The target is bacterial 7,8-dihydroneopterin aldolase.

Target sequence: MSTGTIRIEELTVHCVIGIIESERLRDQRILIDAELDTDFSAAAASDSIDDTINYAVVAEHLTRLAVEGRFYLVEAYVSHATQLLLDRYPQVSRVRVSVRKPDILPAARSVGVSLERRR

Starting minibinder sequence: MSREERRREIRARVRAESAALAAAIEARGGEVDLVEEGTEITMWAYLDGFVQIFVFNENGPKLVLDKPWRRRR

Co-folded model of the target and the binder:
């Protein structure tokens, strides 16, 4: 078994997220990171997109969840995001999703949360 | 059964199940957007001021989001 990791780094999304009044009234920039672990053996043998996960589709799902979800809590976003990816991709054994708000706390580079789920 | 035959059967069932739910939602005045990849479909459904996400795969449909939603301009 050849478990590999598919990574999406700093996926930039503009959406409503947070409990603060200004956060409810306008989009803010967030940065999403994702990791999906799956067996690479079939893809390595076939060189076929049918045997792998299309990371562009993963990014689309993560983006659309953030925009449409209008979450109050970053914890809620990552909880739903990790569950969505596990349900969508039965071949994934581990998923990790992180979200950061780089513009909300001037004294910090960013604030955020990360959640990992295993099958 | 061959791997290709099993994938074809799963895809056909997933397409039929998602189409049936999409039709039910649309009959009630909702809107649906389907994203198909491989043998699986993700449905974004908009009805009565809510957005729902359904995942359809070999294990059947699963609701993964259900939240209030407003159409963006």
């Amino acid at each position: 078994m050849s478990t590999g990791t598919i990574r999406i780094e700093e996926l930039t999304v503009h959406c409503v997220i947070g409990i603060i009044e200004s956060e409810r009234l306008r989009d803010q920039r967030i940065l999403i990171d994702a990791e999906l672990d799956t067996d690479f053996s079939a893809a390595a043998a076939s060189d076929s997109i049918d045997d792998t996960i299309n990371y562009a589709v993963v990014a689309e799902h993560l983006t659309r969840l953030a925009v449409e979800g209008r979450f109050y809590l970053v914890e809620a976003y990552v909880s739903h995001a990790t569950q969505l990816l596990l349900d969508r991709y039965p071949q994934v054994s581990r998923v990790r999703v992180s979200v950061r708000k780089p513009d909300i706390l001037p004294a910090a580079r960013s604030v955020g949360v990360s959640l990992e789920r295993r099958r | 059964m061959s791997r290709e035959e099993r994938r074809r059967e799963i895809r056909a069932r997933v397409r039929a199940e998602s189409a049936a739910l999409a039709a039910a939602i649309e009959a009630r005045g909702g809107e649906v957007d389907l994203v198909e990849e491989g043998t699986e479909i993700t449905m974004w459904a908009y009805l009565d001021g809510f957005v729902q996400i359904f995942v359809f795969n070999e294990n059947g449909p699963k609701l993964v989001l259900d939240k209030p939603w407003r159409r963006r301009r």

All structures and binding outcomes here are computational estimates, and none has been measured.

## Variant 1: K62R

Q: Would K62R make the binder better?

A: Probably not; predicted binding looks unchanged. On binder strand 4, arginine repeats lysine's packing and salt bridge with target Asp87. The starting design remains the current lead.

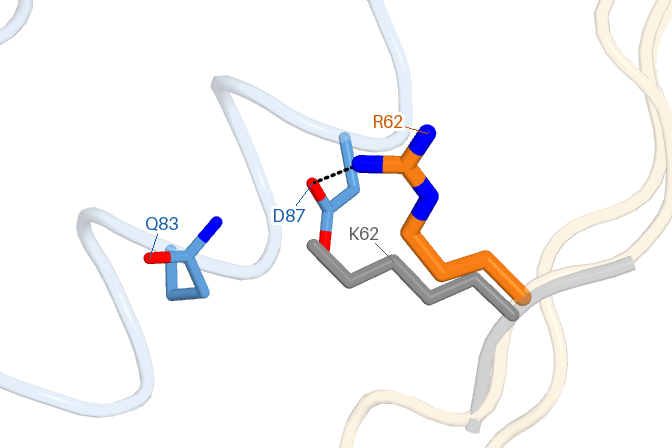
K62R near target Gln83 and Asp87, with the old side chain gray, the new one orange and target residues blue. The close-ups each come from a single predicted structure, whose polar contacts are dashed; the description keeps to bonds found in a majority of the models.

## Variant 2: T42W and V55N

Q: True or false: T42W with V55N binds less tightly than the current lead.

A: True; predicted binding is far weaker. Binder Thr42 (strand 2) hydrogen-bonds to target His61 and Arg88, while binder Val55 (strand 3) rests against target Asp87 and Arg88. The variant cannot be placed reliably, so added bulk, added polarity or both could be responsible.

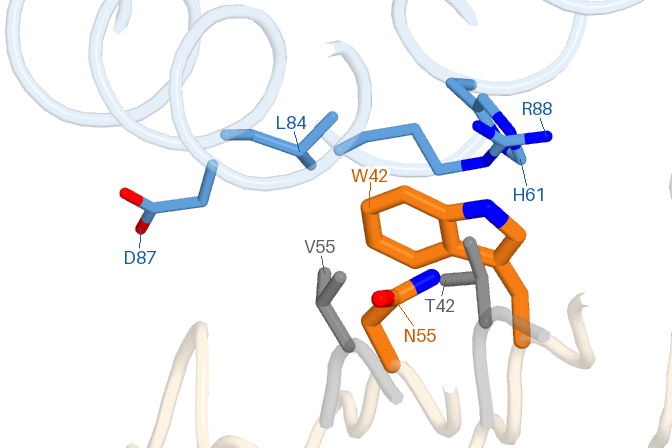
T42W and V55N with target His61, Leu84, Asp87 and Arg88.

## Variant 3: E40S

Q: Is E40S expected to keep, gain or lose binding?

A: It is likely to gain. On binder strand 2, serine trades glutamate's salt bridge with target Arg88 for backbone hydrogen bonding with that residue. Binder Val35 also gains a backbone hydrogen bond to it, suggesting that the smaller side chain allows a closer fit. E40S joins the current lead.

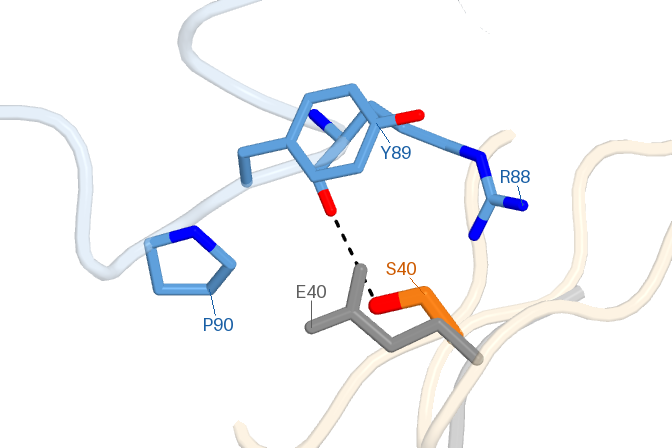
E40S beside target Arg88, Tyr89 and Pro90.

## Variant 4: S18A

Q: How does S18A rate as a change to binding?

A: Neutral, most likely. Neither serine nor alanine makes lasting contact with the target from this spot on binder helix 1.

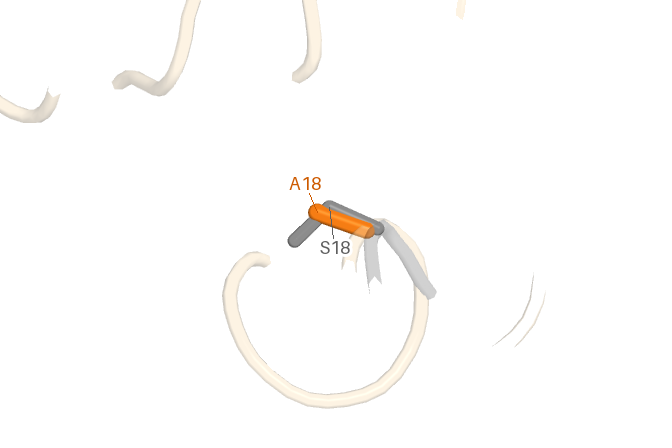
S18A, with no target residue close enough to draw.

## Variant 5: V55S and R73Q

Q: Can I order V55S with R73Q without worrying about losing binding?

A: No, binding is predicted to drop. Binder Ser55 still touches target Asp87 and adds a hydrogen bond to its backbone, while the binder's last residue, 73, stays unengaged. Losing valine's nonpolar surface may be the cost, but neither substitution is tested alone.

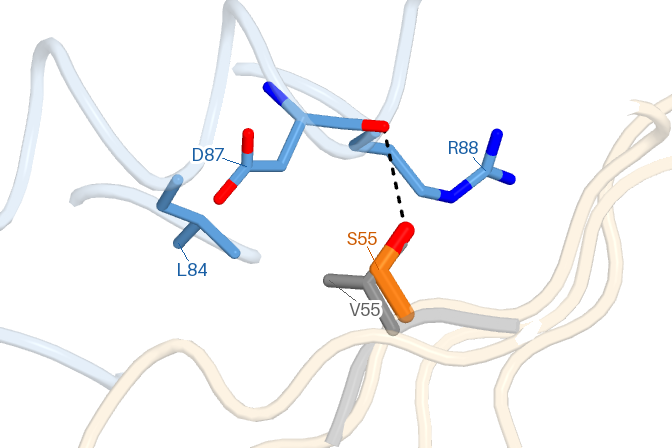
V55S with target Leu84, Asp87 and Arg88.

## Variant 6: I53K

Q: Would I53K improve the binder?

A: Probably not; predicted binding looks far worse. Binder Ile53, on strand 3, only grazes target Leu65 and Leu84, but a charge is plausibly costly beside these leucines. No dependable bound structure emerges with lysine.

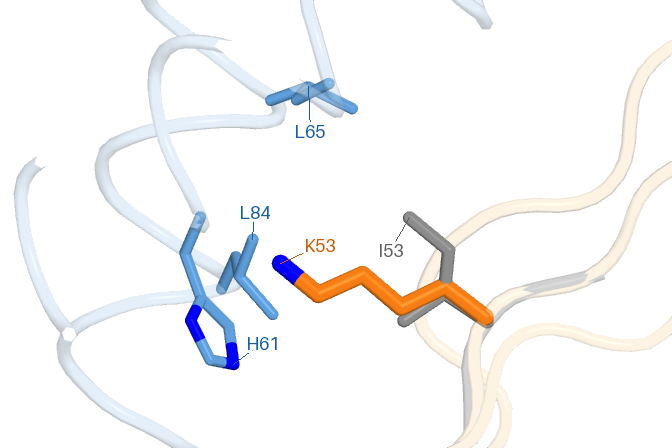
I53K laid onto the earlier design's pose, near target His61, Leu65 and Leu84.

## Variant 7: K67R

Q: True or false: K67R binds less tightly than the current lead.

A: False; modelled binding is roughly equal. Both side chains lie against target Gly69 and Phe71 from binder strand 4. Arginine adds a hydrogen bond to that glycine's backbone without evident benefit, so lysine stays.

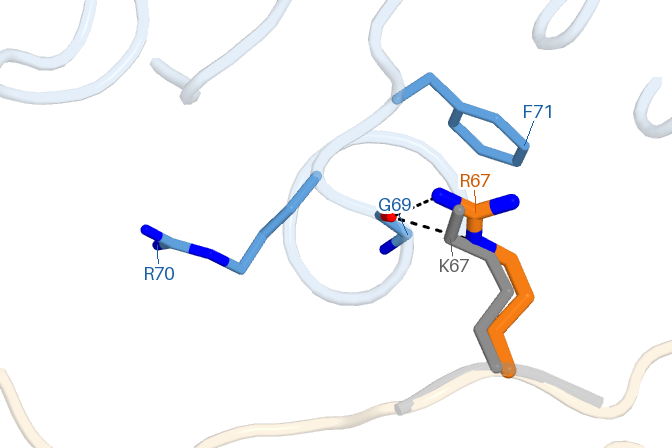
K67R beside target Gly69, Arg70 and Phe71.

## Variant 8: E37Q

Q: Should we expect E37Q to keep, gain or lose binding?

A: Expect it to lose binding. Binder Glu37, on strand 1, forms a salt bridge with target Arg88 and hydrogen bonds to target Tyr89 and the Asn54 backbone. Glutamine gives these up and bonds to the target Thr52 backbone, suggesting that the charge anchors the network.

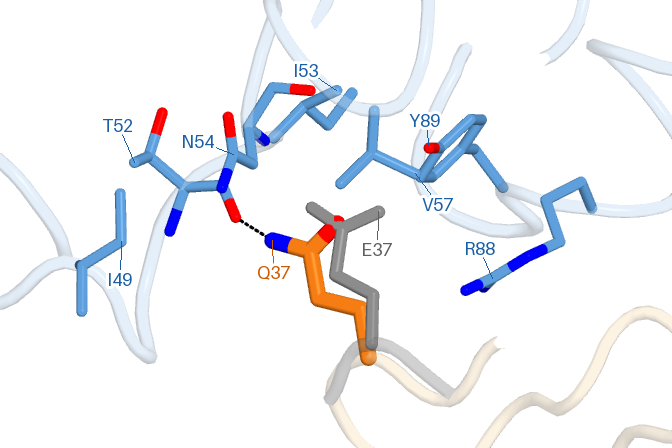
E37Q among target Thr52, Asn54, Val57, Arg88 and Tyr89.

## Variant 9: R3K

Q: How would you rate R3K for binding?

A: Neutral, by prediction. Binder Arg3, on helix 1, forms a salt bridge with target Asp51. Lysine holds no lasting contact, so this pairing seems dispensable.

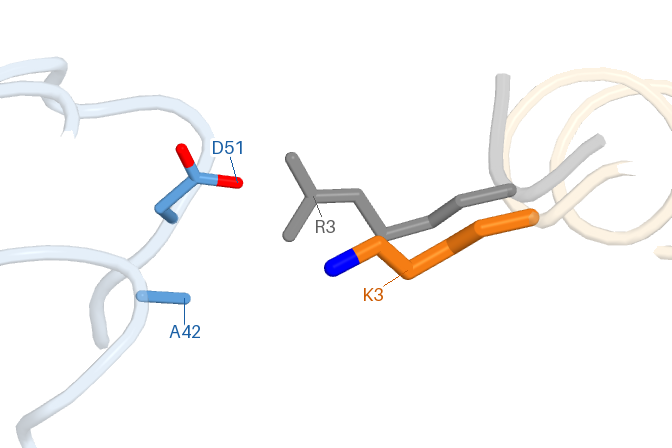
R3K with target Ala42 and Asp51.

## Variant 10: K67V

Q: Can I order K67V without sacrificing binding?

A: Yes, predicted binding holds steady. Binder residue 67 swaps target Gly69 and Phe71 for His80, and contacts elsewhere come and go. A positive charge appears optional here, though the current lead keeps lysine.

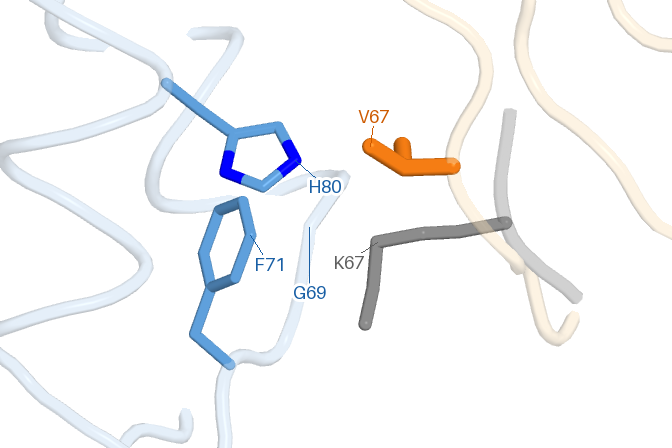
K67V with target Gly69, Phe71 and His80.

## Variant 11: K62S

Q: Would K62S make a better binder?

A: Probably not; computed binding looks the same. Serine's hydrogen bond to target Asp87 replaces lysine's salt bridge and packing, apparently an even trade.

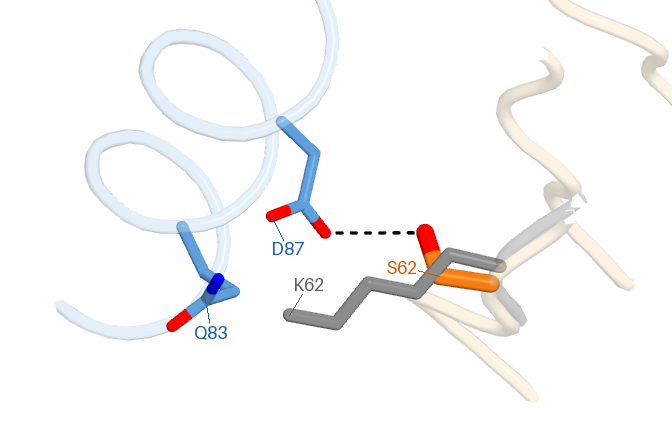
K62S near target Gln83 and Asp87.

## Variant 12: E58R and K62R

Q: True or false: E58R with K62R weakens binding relative to the current lead.

A: False; the two are predicted to bind about equally. Binder loop residue 58 has no stable target contact with either charge, and binder Arg62 preserves the salt bridge to target Asp87. Neither substitution is kept.

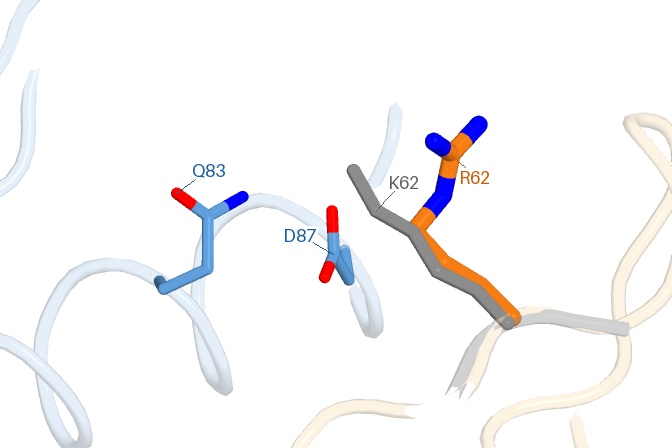
K62R alongside target Gln83 and Asp87.

## Variant 13: I53N

Q: Is I53N likely to keep, gain or lose binding?

A: A large loss is predicted. Binder Asn53 brushes target Leu84 but no longer reaches Leu65, and binder Thr42 loses its hydrogen bond to target His61, among other shifts. Together with I53K, this suggests that the site needs nonpolar character, since even an uncharged polar residue fares badly.

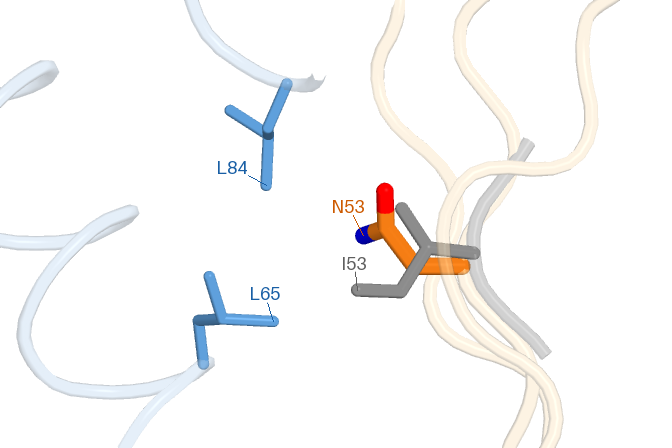
I53N beside target Leu65 and Leu84.

## Variant 14: V51L and K67R

Q: How does V51L with K67R rate for binding?

A: Beneficial, according to the prediction. On binder strand 3, the longer Leu51 settles against target Glu68, which valine scarcely reaches. Binder Arg67 again hydrogen-bonds to the target Gly69 backbone. Since K67R alone is neutral, leucine probably supplies the gain, by itself or together with arginine. Both enter the current lead.

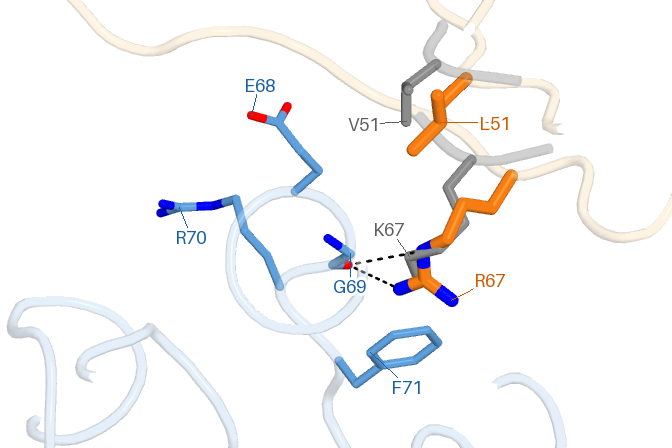
V51L and K67R with target Glu68, Gly69, Arg70 and Phe71.

## Variant 15: V14A

Q: Can I order V14A without fear of losing binding?

A: Yes, binding is expected to improve. Neither side chain engages the target from binder helix 1, so direct contacts do not explain the gain. The binder may settle differently, as its Asn57 now bonds to the target Arg88 backbone and its Glu58 meets target Pro90. V14A is carried forward.

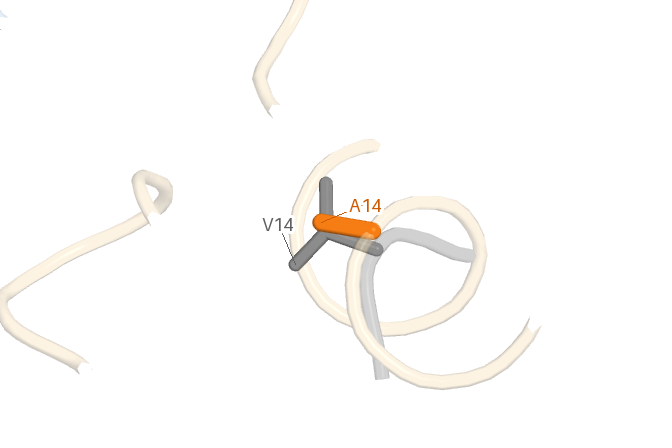
V14A, with no target residue near enough to show.

## Variant 16: R67E

Q: Would R67E make the binder better?

A: Probably not; predicted binding looks far worse. Binder Arg67 sits against target Gly69 and Phe71, whereas the glutamate variant yields no trustworthy placement. Because lysine and uncharged valine are tolerated in earlier designs, the likely problem is negative charge, perhaps repelled by target Glu68.

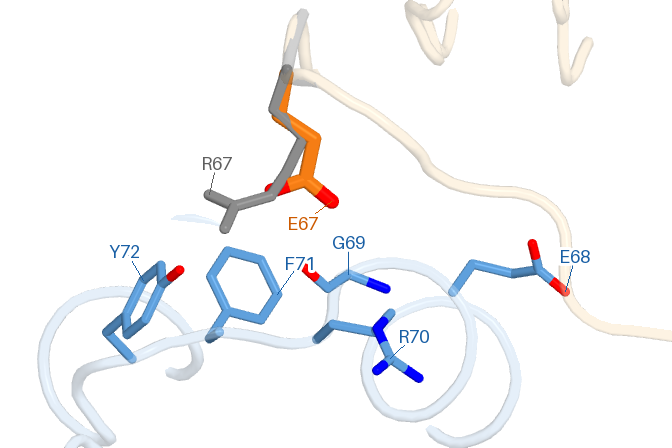
R67E laid onto the earlier design's pose, near target Glu68, Gly69 and Phe71.

## The final design

The best design combines V14A, E40S, V51L and K67R, and is predicted to bind far better than the starting design.

Final sequence: MSREERRREIRARARAESAALAAAIEARGGEVDLVEEGTSITMWAYLDGFLQIFVFNENGPKLVLDRPWRRRR

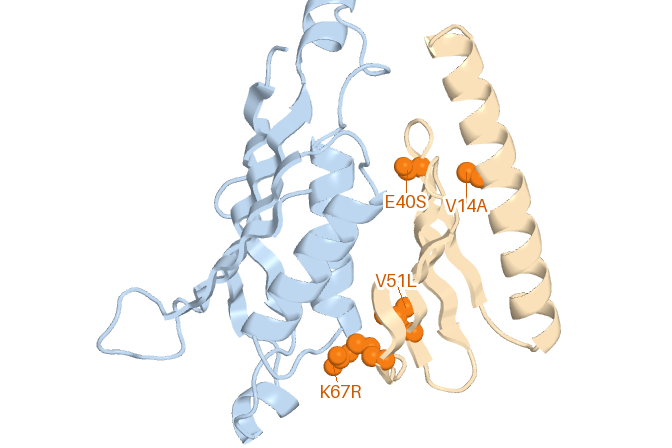
The final complex, with the target pale blue, the binder pale orange and side chains that differ from the start as orange spheres.

## What this target wants

The predictions favor a binder that lays its strands across the target's helices. They prefer an acidic Glu37 and a small Ser40 on the binder around target Arg88, a nonpolar Ile53 facing target Leu65 and Leu84, and Leu51, tested alongside Arg67, reaching target Glu68. Away from the interface, they favor alanine over valine at binder position 14.

Binder Thr42 and Val55 seem worth keeping, although the evidence comes from paired substitutions. Binder Asp33, Trp44 and Tyr46 also carry the modelled interface around target Arg64, but are never varied. Binder positions 3, 18 and 62 tolerate the substitutions tried, and position 67 accepts lysine, arginine or valine.

The predictions argue against polar or charged residues at binder position 53, negative charge at 67, and removing the charge at 37.